The target was a glutathione peroxidase from Erythrobacter.

Target sequence: MSDEKSNDVPPDHLSVNPRSPAFDAEVLQRGVGIRFKDRVRTDIEEYSISEGWVRVQAGKTVDRKGQPLTIKLTGPVEAWYEDLGDNPPVAKKE

Starting nanobody (VHH), numbered sequentially along the chain: EVQLVESGGGLVQAGESLRLSCAASGSISSIAVWGWYRQPPGKQREGVAAIFLDYLISYAESVKGRFAISKANAKNTVYLQMNSLRPEDTAVYYCKVASIGYMYWGQGTQVTVSS

The predicted pose of the binder on its target:
């Protein structure tokens, strides 16, 4: 049964790193809400819904260039656009 | 946890200039997108300008050449310089910052341009 409602959802893979092929400034501009392992997160720097992982800042630790270190965490990822108001469409692994 | 506070709005005559400021109450990563939006009376909110990484800048066509967005990283503040103002620029102007995991709006500042 087709769903005629909007499927306006974030991409499967997104990164805040402009050198990543998954970078997309227009998507970032909308704000992308993330639920990881049933908790909403605001510290995500990269995610993949289909592969089931996120990258998060490792606290206050930085690398030699002063950039925050990240660690990869595996688990279920859901994403939605923050600019769609209440009850936005949610991207998740089927 | 991040609050955005706009300032610099007011009542001006057509042809005059205003400079809006938006200050964040905490650190915003340089990898966030800062934007200005406006809501004219009785209309939907629309994008005005955006800046990412201090050089990836975009403008709405209706303001190109008249408005300029800039950012002072040391002050955690973004600005909108508005020159050659017209009555159709009358709106509530909002600051927004967004990235993965968040989107924050400011409370808005009124700009009114009389003919």
């Amino acid at each position: 049964m087709s769903d005629e409602k909007s499927n306006d959802v974030p991409p499967d893979h997104l990164s805040v790193n402009p050198r990543s092929p998954a970078f997309d400034a227009e998507v970032l501009q909308r704000g992308v809400g993330i639920r990881f392992k049933d908790r909403v997160r605001t510290d995500i720097e990269e995610y993949s819904i289909s592969e089931g992982w996120v990258r998060v800042q490792a606290g206050k630790t930085v690398d030699r260039k002063g950039q925050p270190l990240t660690i990869k965490l595996t688990g279920p990822v859901e994403a939605w656009y923050e600019d769609l108001g209440d009850n936005p469409p949610v991207a998740k692994k089927e | 946890e991040v609050q955005l506070v706009e300032s610099g709005g007011g009542l001006v005559q057509a042809g005059e200039s205003l400079r809006l400021s938006c200050a964040a109450s905490g650190s915003i990563s340089s990898i966030a997108v800062w934007g200005w939006y406006r809501q004219p009376p009785g209309k939907q909110r629309e994008g005005v300008a955006a800046i990412f990484l201090d050089y990836l800048i975009s403008y709405a066509e209706s303001v190109k050449g008249r408005f300029a967005i800039s950012k002072a990283n040391a002050k955690n503040t973004v600005y909108l310089q508005m020159n050659s103002l017209r009555p159709e620029d009358t709106a509530v102007y909002y600051c927004k910052v967004a990235s993965i995991g968040y989107m924050y709006w400011g409370q808005g500042t009124q700009v009114t341009v009389s003919s």

All structures and effects on binding described here were predicted by computer, not measured in a laboratory.

The first mutant of the starting design combined A98F, S99Q and G101Q in CDR3. Binder Ala98 had rested against target Gln29, while Ser99 and Gly101 made backbone hydrogen bonds with target Val32. Predicted affinity was far lower, and no reliable binding mode emerged. The larger side chains probably crowded a loop that lay close against the target. The starting design remained the parent, the best design so far and the basis of the next mutant.

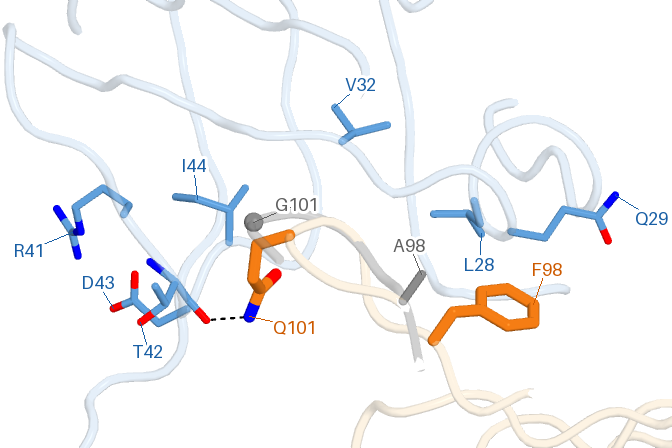
G101Q and A98F near target Gln29, Val32 and Thr42, with old side chains in gray, new ones in orange and target residues in blue. Here and below, any dashes link polar atoms that lie close in one sampled model; the text counts only contacts that most of the models share.

The next mutant carried I31L, V33Y, S99M and I100T. In CDR1, Ile31 had touched target Val16, and Val33 target Leu28 and Gln29. Ser99 bonded to the target backbone, and Ile100 sat in a largely hydrophobic pocket formed by target Leu14, Ser15, Val16, Leu28, Ile34, Ile44 and Tyr47. Predicted affinity decreased sharply. The complex could not be modelled with confidence; a small, polar threonine may have suited that pocket poorly, although it was not tested alone.

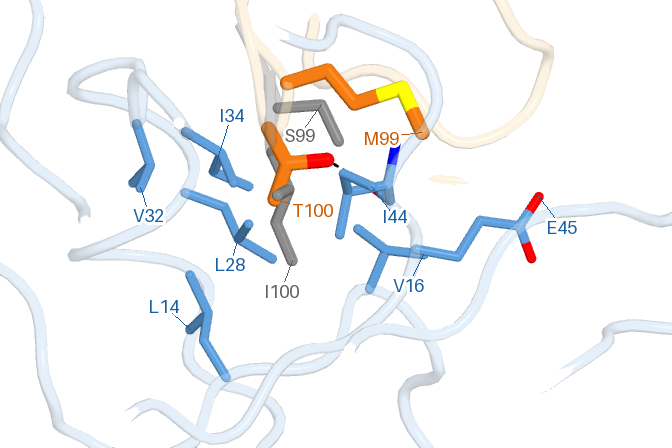
I100T and S99M with target Leu14, Val16, Leu28, Val32 and Ile44.

I31V shortened the CDR1 side chain that touched target Val16. Predicted affinity increased, and this mutant became the parent. Val31 kept the contact, and binder Leu56 now reached target Pro18. The smaller residue may have let the loops settle closer, but the contacts explained little.

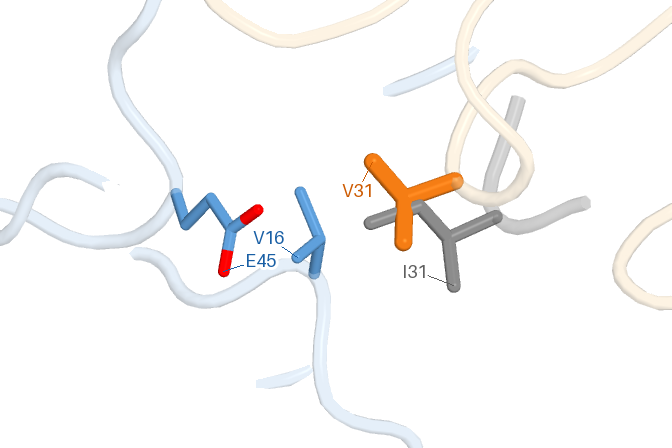
I31V beside target Val16 and Glu45.

V31R and V33F in CDR1 were then combined with L53R and S58T in CDR2. Val31 had contacted target Val16, Val33 target Leu28 and Gln29, and Leu53 target Pro18; Ser58 had no stable partner. Predicted affinity was higher, and all four mutations were carried forward. Arg31 retained Val16, reached Asp43, hydrogen-bonded to the Thr42 backbone and formed a salt bridge with Glu45. Phe33 extended its packing to target Phe23 and Ala25, Arg53 hydrogen-bonded to target Gln67, and Thr58 stayed free. A positive charge beside an acidic strand and a ring against a nonpolar surface were both plausible contributors.

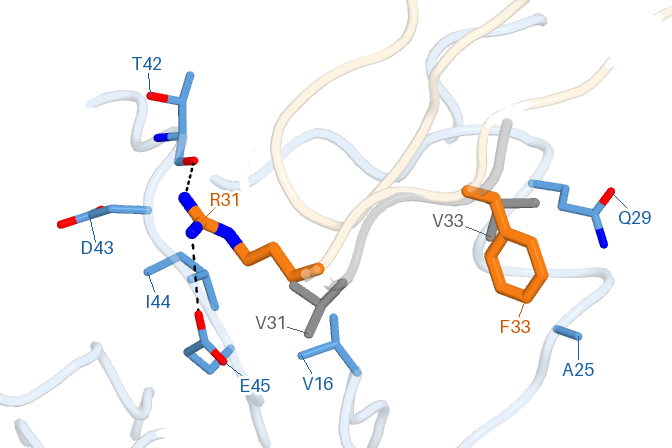
V31R and V33F with target Val16, Ala25, Gln29, Asp43 and Glu45.

R31H, F33W, Y55F and I100L altered the salt-bridging arginine, the ring against target Phe23 and Leu28, a CDR2 tyrosine that grazed target Pro18, and the pocket residue. The mutant had much lower predicted affinity. His31 made no salt bridge, Trp33 lost target Phe23, and Phe55 had no lasting contact. Leu100 traded target Ser15 and Ile34 for Val32 and Glu45. Both lost charge and altered shape could have mattered.

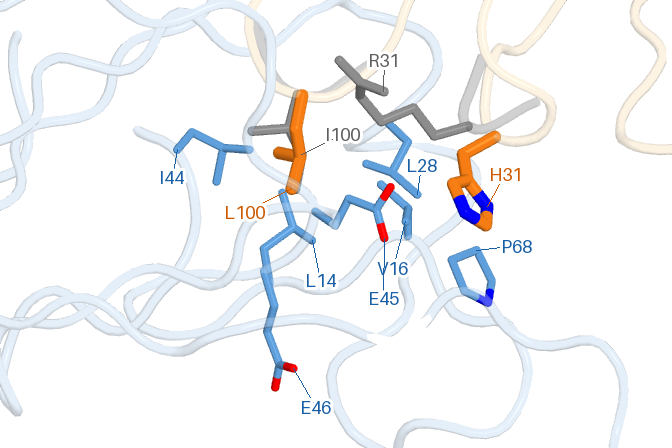
I100L and R31H with target Leu14, Val16, Ile44, Glu45 and Pro68.

Another mutant paired R31Y and F33L, at those same CDR1 contacts, with G101S, where glycine bonded to the backbone of target Val32. A large decrease in predicted affinity followed. The binder shifted, Tyr31 made no steady contact, and Leu33 kept only target Leu28 and Gln29. Ser101 preserved its backbone bond and reached target Ile34 and Arg41, but binder Ser99 lost its bond to Val32. Even a small side chain at 101 may have displaced the loop.

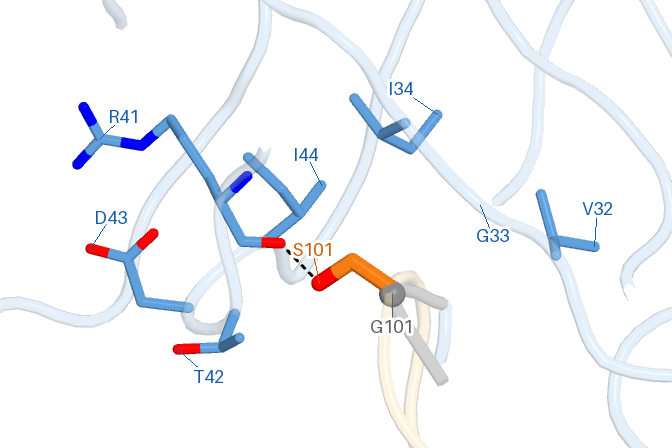
G101S among target Val32, Ile34, Arg41 and Thr42.

F33M alone replaced the ring that covered target Phe23, Ala25, Leu28 and Gln29. Predicted affinity was lower. Met33 touched only Gln29, and new contacts from binder Tyr37 and Phe52 apparently did not compensate. A flexible chain probably covered this surface less well than a flat ring.

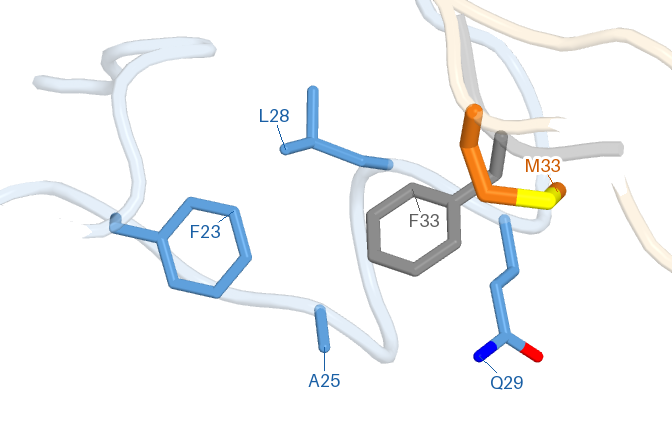
F33M facing target Phe23, Ala25, Leu28 and Gln29.

Y55F, A98P and S99D changed residues that had, respectively, brushed target Pro18, packed against Gln29 and bonded to the Val32 backbone. Predicted affinity decreased greatly, and no dependable complex was obtained. Proline may have distorted CDR3, and aspartate may have been unfavorable so near the hydrophobic pocket.

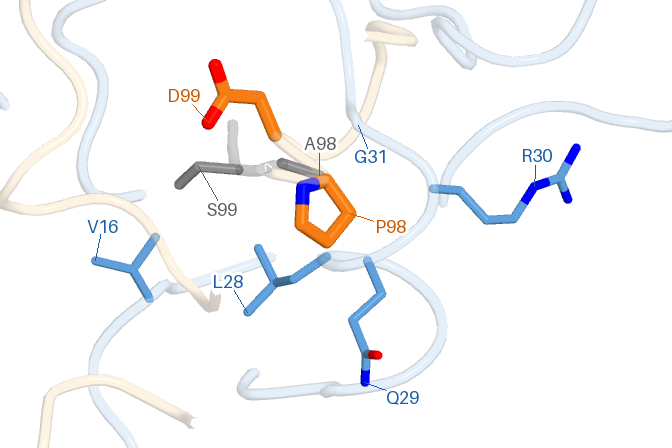
S99D and A98P, laid onto the parent's pose, near target Val16, Leu28, Gln29 and Gly31.

Y55F was also combined with G101L and Y102N. Tyr55 lay at the edge of target Pro18, Gly101 bonded to target Val32, and Tyr102 lightly touched target Gly31, Val32, Thr42 and Glu82. This mutant's predicted affinity was far below the parent's. Its placement on the target was uncertain, consistent with too little room for leucine at 101, though the other mutations may have contributed.

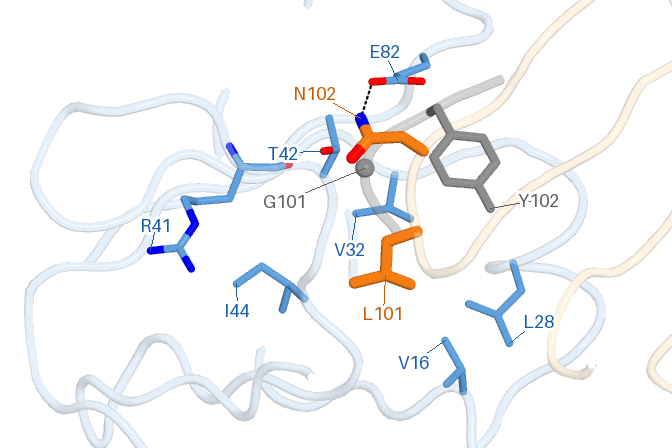
G101L and Y102N with target Val32, Arg41, Thr42 and Glu82.

R31I restored the starting residue in place of the arginine that engaged target Val16, Thr42, Asp43 and Glu45. Predicted affinity decreased. Ile31 found no stable partner, and binder Phe33 lost target Phe23, Ala25 and Leu28. Arginine's reach and polar bonds therefore seemed to help position CDR1 as a whole.

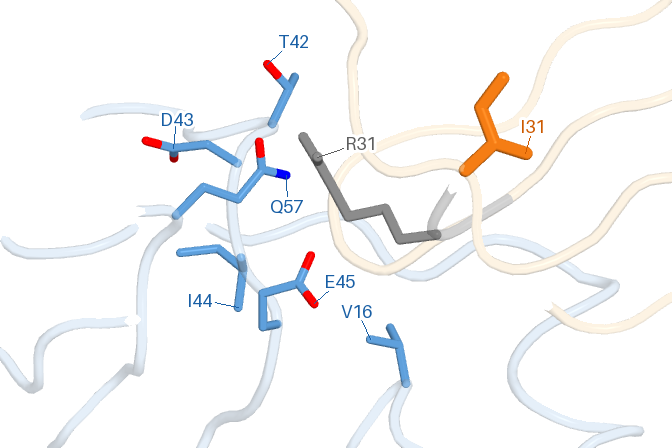
R31I near target Val16, Thr42, Asp43 and Glu45.

A98Y enlarged the CDR3 residue lying against target Gln29. With this single mutation, predicted affinity was much lower. Tyr98 added a contact with target Leu28, but binder Arg31 lost target Val16 and Asp43, and Phe33 lost Ala25. The ring probably acted as a wedge, disturbing neighboring contacts.

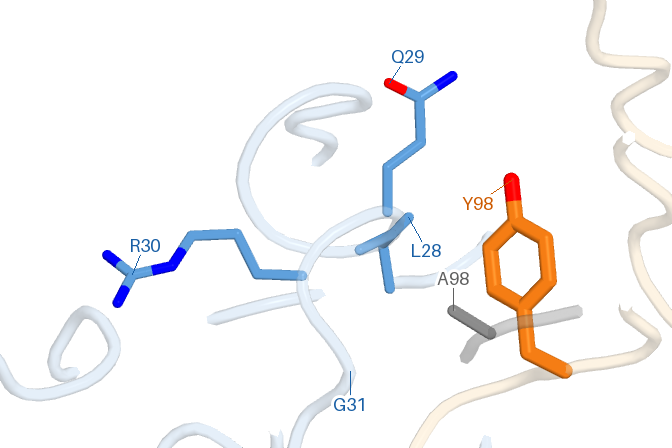
A98Y beside target Leu28, Gln29, Arg30 and Gly31.

The following mutant contained Y55K, A98T and I100V, at the residues that skimmed target Pro18, touched Gln29 and filled the hydrophobic pocket. Predicted affinity decreased steeply. Lys55 had no regular partner, Thr98 hydrogen-bonded to the target Leu28 backbone, and Val100 kept the pocket contacts apart from Ser15. Binder Ser99 lost its bond to target Val32, suggesting that extra bulk at 98 or a shorter anchor at 100 had unsettled CDR3.

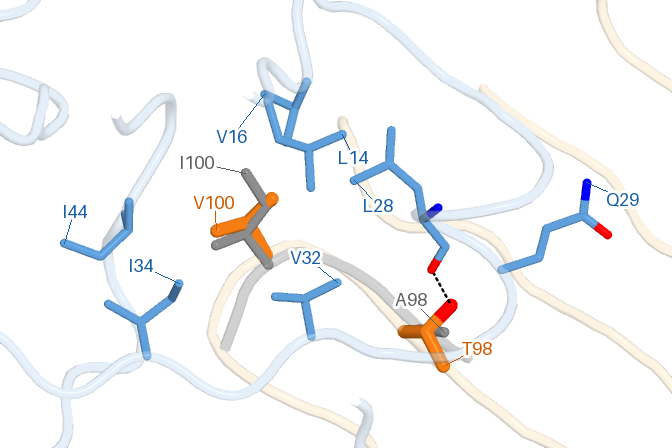
I100V and A98T with target Leu14, Val16, Leu28, Gln29 and Ile34.

G101Y placed an aromatic ring on the residue whose backbone bonded to target Val32. Predicted affinity was far lower, with no credible binding mode. Because the mutation stood alone, it gave the clearest evidence that this close backbone pairing left little space for a side chain.

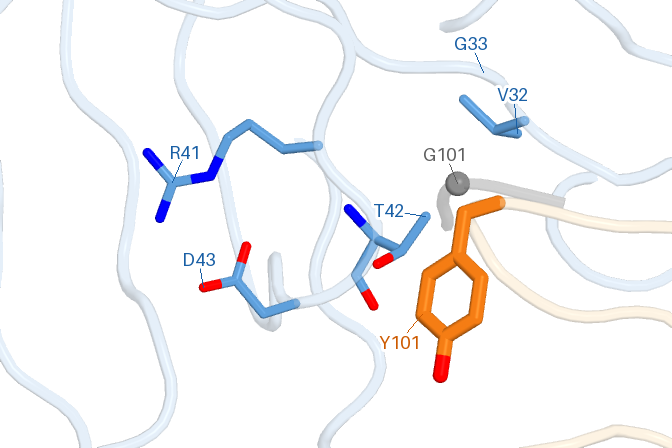
G101Y near target Val32, Gly33, Arg41 and Thr42.

R31K, Y55N, L56W and I100V were made together. Arg31 had paired with target Glu45, Tyr55 had grazed Pro18, Leu56 had lain against Pro18 and Phe23, and Ile100 had occupied the pocket. The result was a large decrease in predicted affinity. Lys31 kept the salt bridge but not the bond to target Thr42, Asn55 was unengaged, and Trp56 exchanged target Pro18 for Ala25. Val100 touched only target Ile34, so a largely vacated pocket was a likely cause.

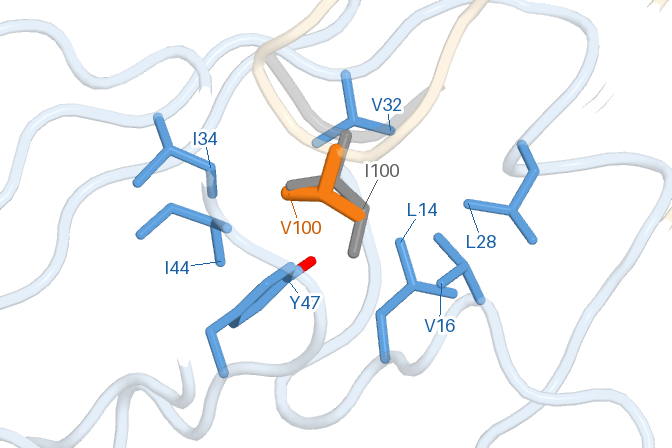
I100V with target Leu14, Val16, Leu28, Ile34, Ile44 and Tyr47.

F33Y added a hydroxyl to the ring on target Phe23, Ala25, Leu28 and Gln29. Predicted affinity was lower than the parent's. Tyr33 hydrogen-bonded to Gln29 but left the other residues, and binder Arg53 lost its bond to target Gln67. The new hydrogen bond apparently did not repay the lost nonpolar packing.

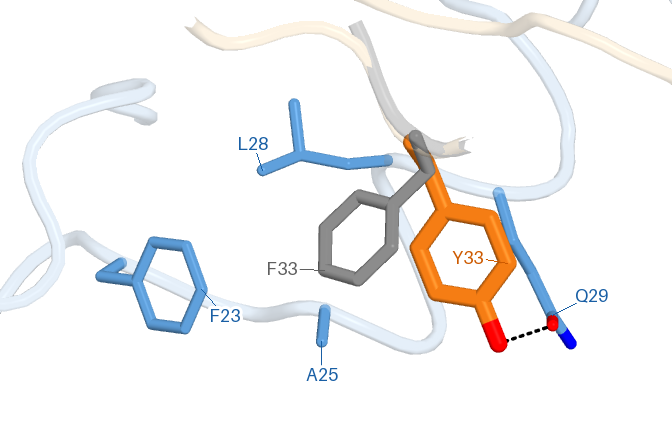
F33Y against target Phe23, Ala25, Leu28 and Gln29.

S30N, Y55D and M103G spanned all three CDRs. Ser30 had lacked a steady contact, Tyr55 had only brushed target Pro18, and Met103 had packed against target Glu82 and Asp83. Predicted affinity increased, making this mutant the new parent. The binder shifted: the Asn30 backbone hydrogen-bonded to target Gln57, Ala32 met target Val16, and framework Tyr37 engaged target Gln29. Arg31 gave up its salt bridge with target Glu45, which now paired with Arg53. Neither Asp55 nor Gly103 held a contact, so removing bulk may have allowed the new fit, but no mutation could be credited individually.

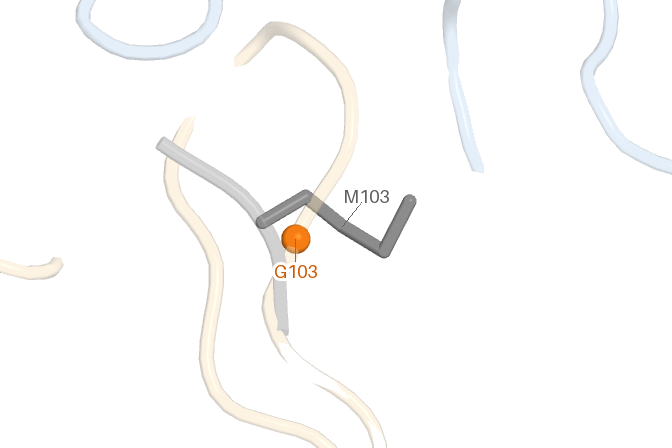
M103G, with the old binder laid onto the new pose and no target residue close enough to be drawn.

R31K, F52W, D54Y and Y102H were introduced into this parent. Arg31 had bonded to the target Thr42 backbone, and Phe52 had covered target Phe23, Ala25 and Leu28. Asp54 had formed a salt bridge with target Arg19 and a hydrogen bond with Gln67, while Tyr102 lay against target Gly33, Val40, Trp80 and Glu82, hydrogen-bonding to Trp80. Predicted affinity decreased. Lys31 paired with target Asp43 and Trp52 added Gln29, but Tyr54 offered only packing, and His102 touched only target Thr42. The polar bonds lost at 54 and 102 probably outweighed the gains.

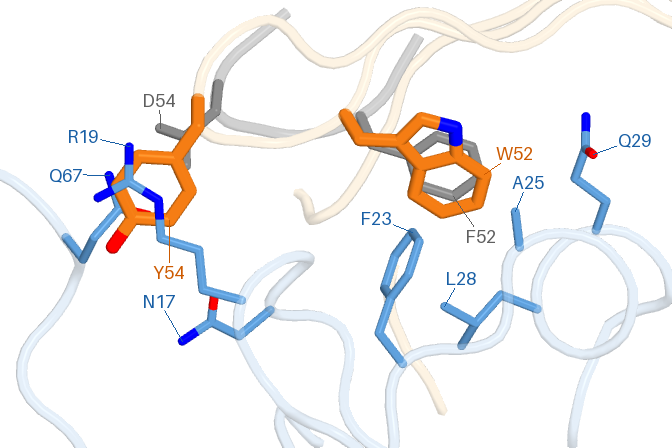
F52W and D54Y with target Arg19, Phe23, Ala25, Leu28 and Gln67.

N30D, L56I and I100L changed the residue bonded to target Gln57, a contact with target Phe23, and the pocket anchor, whose backbone now also bonded to target Ile44. The mutant was lower in predicted affinity. Asp30 lost its bond, while Ile56 added target Pro18. Leu100 stayed in the pocket but lost the Ile44 backbone bond, and binder Lys96 lost a salt bridge with target Glu82. Leucine's different branching may have shifted CDR3, although the accompanying mutations prevented a firm assignment.

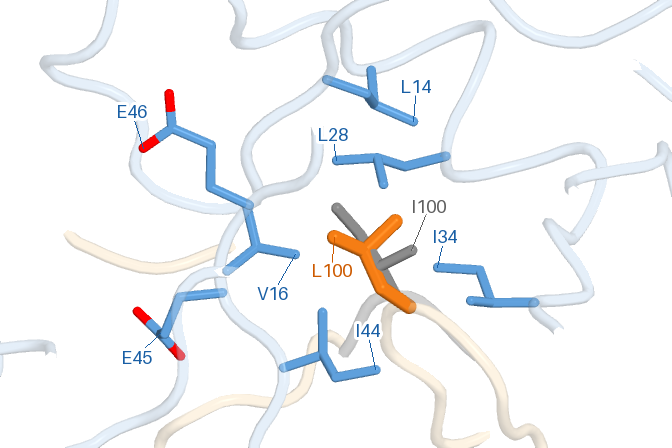
I100L with target Leu14, Val16, Leu28, Ile34, Ile44 and Glu45.

The best design overall was the S30N, Y55D and M103G mutant, which also retained Arg31, Phe33, Arg53 and Thr58. Its interface was modelled with confidence, and its predicted affinity was far higher than that of the starting design.

Final sequence: EVQLVESGGGLVQAGESLRLSCAASGSISNRAFWGWYRQPPGKQREGVAAIFRDDLITYAESVKGRFAISKANAKNTVYLQMNSLRPEDTAVYYCKVASIGYGYWGQGTQVTVSS

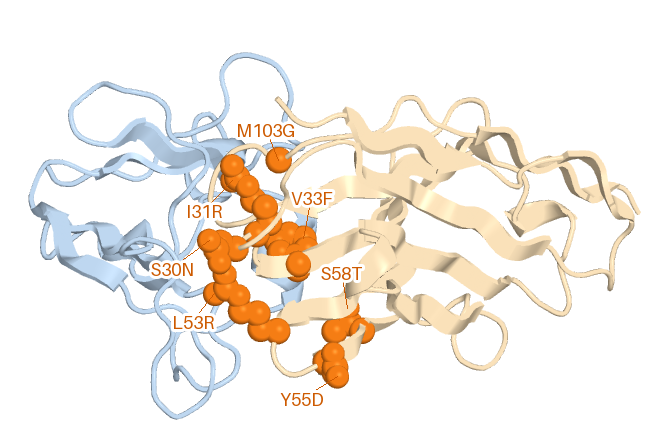
The final complex, with the target in pale blue, the binder in pale orange and side chains that differ from the start as orange spheres.

The predictions favored a closely fitted CDR3, with Ile100 in the target's hydrophobic pocket around Leu14, Val16, Leu28, Ile34, Ile44 and Tyr47, Gly101 paired with the target Val32 backbone, and a small alanine at 98. Every mutant altering binder positions 98 to 101 had lower predicted affinity, although only A98Y and G101Y were tested alone.

Around this core, the favored design placed nonpolar Phe33, Phe52 and Leu56 on the surface formed by target Phe23, Ala25 and Leu28. Its polar residues matched specific partners on the target: Arg31 with the Thr42 backbone, Arg53 with Glu45, Asp54 with Arg19, Lys96 with Glu82, Tyr102 with Trp80, and Tyr37 and Thr58 with Gln29. Binder positions 55 and 103 needed no direct contact and accepted smaller residues. The predictions argued against bulk at 98 or 101, a shorter or differently branched residue at 100, methionine or tyrosine in place of Phe33, and a hydrophobic replacement for Arg31.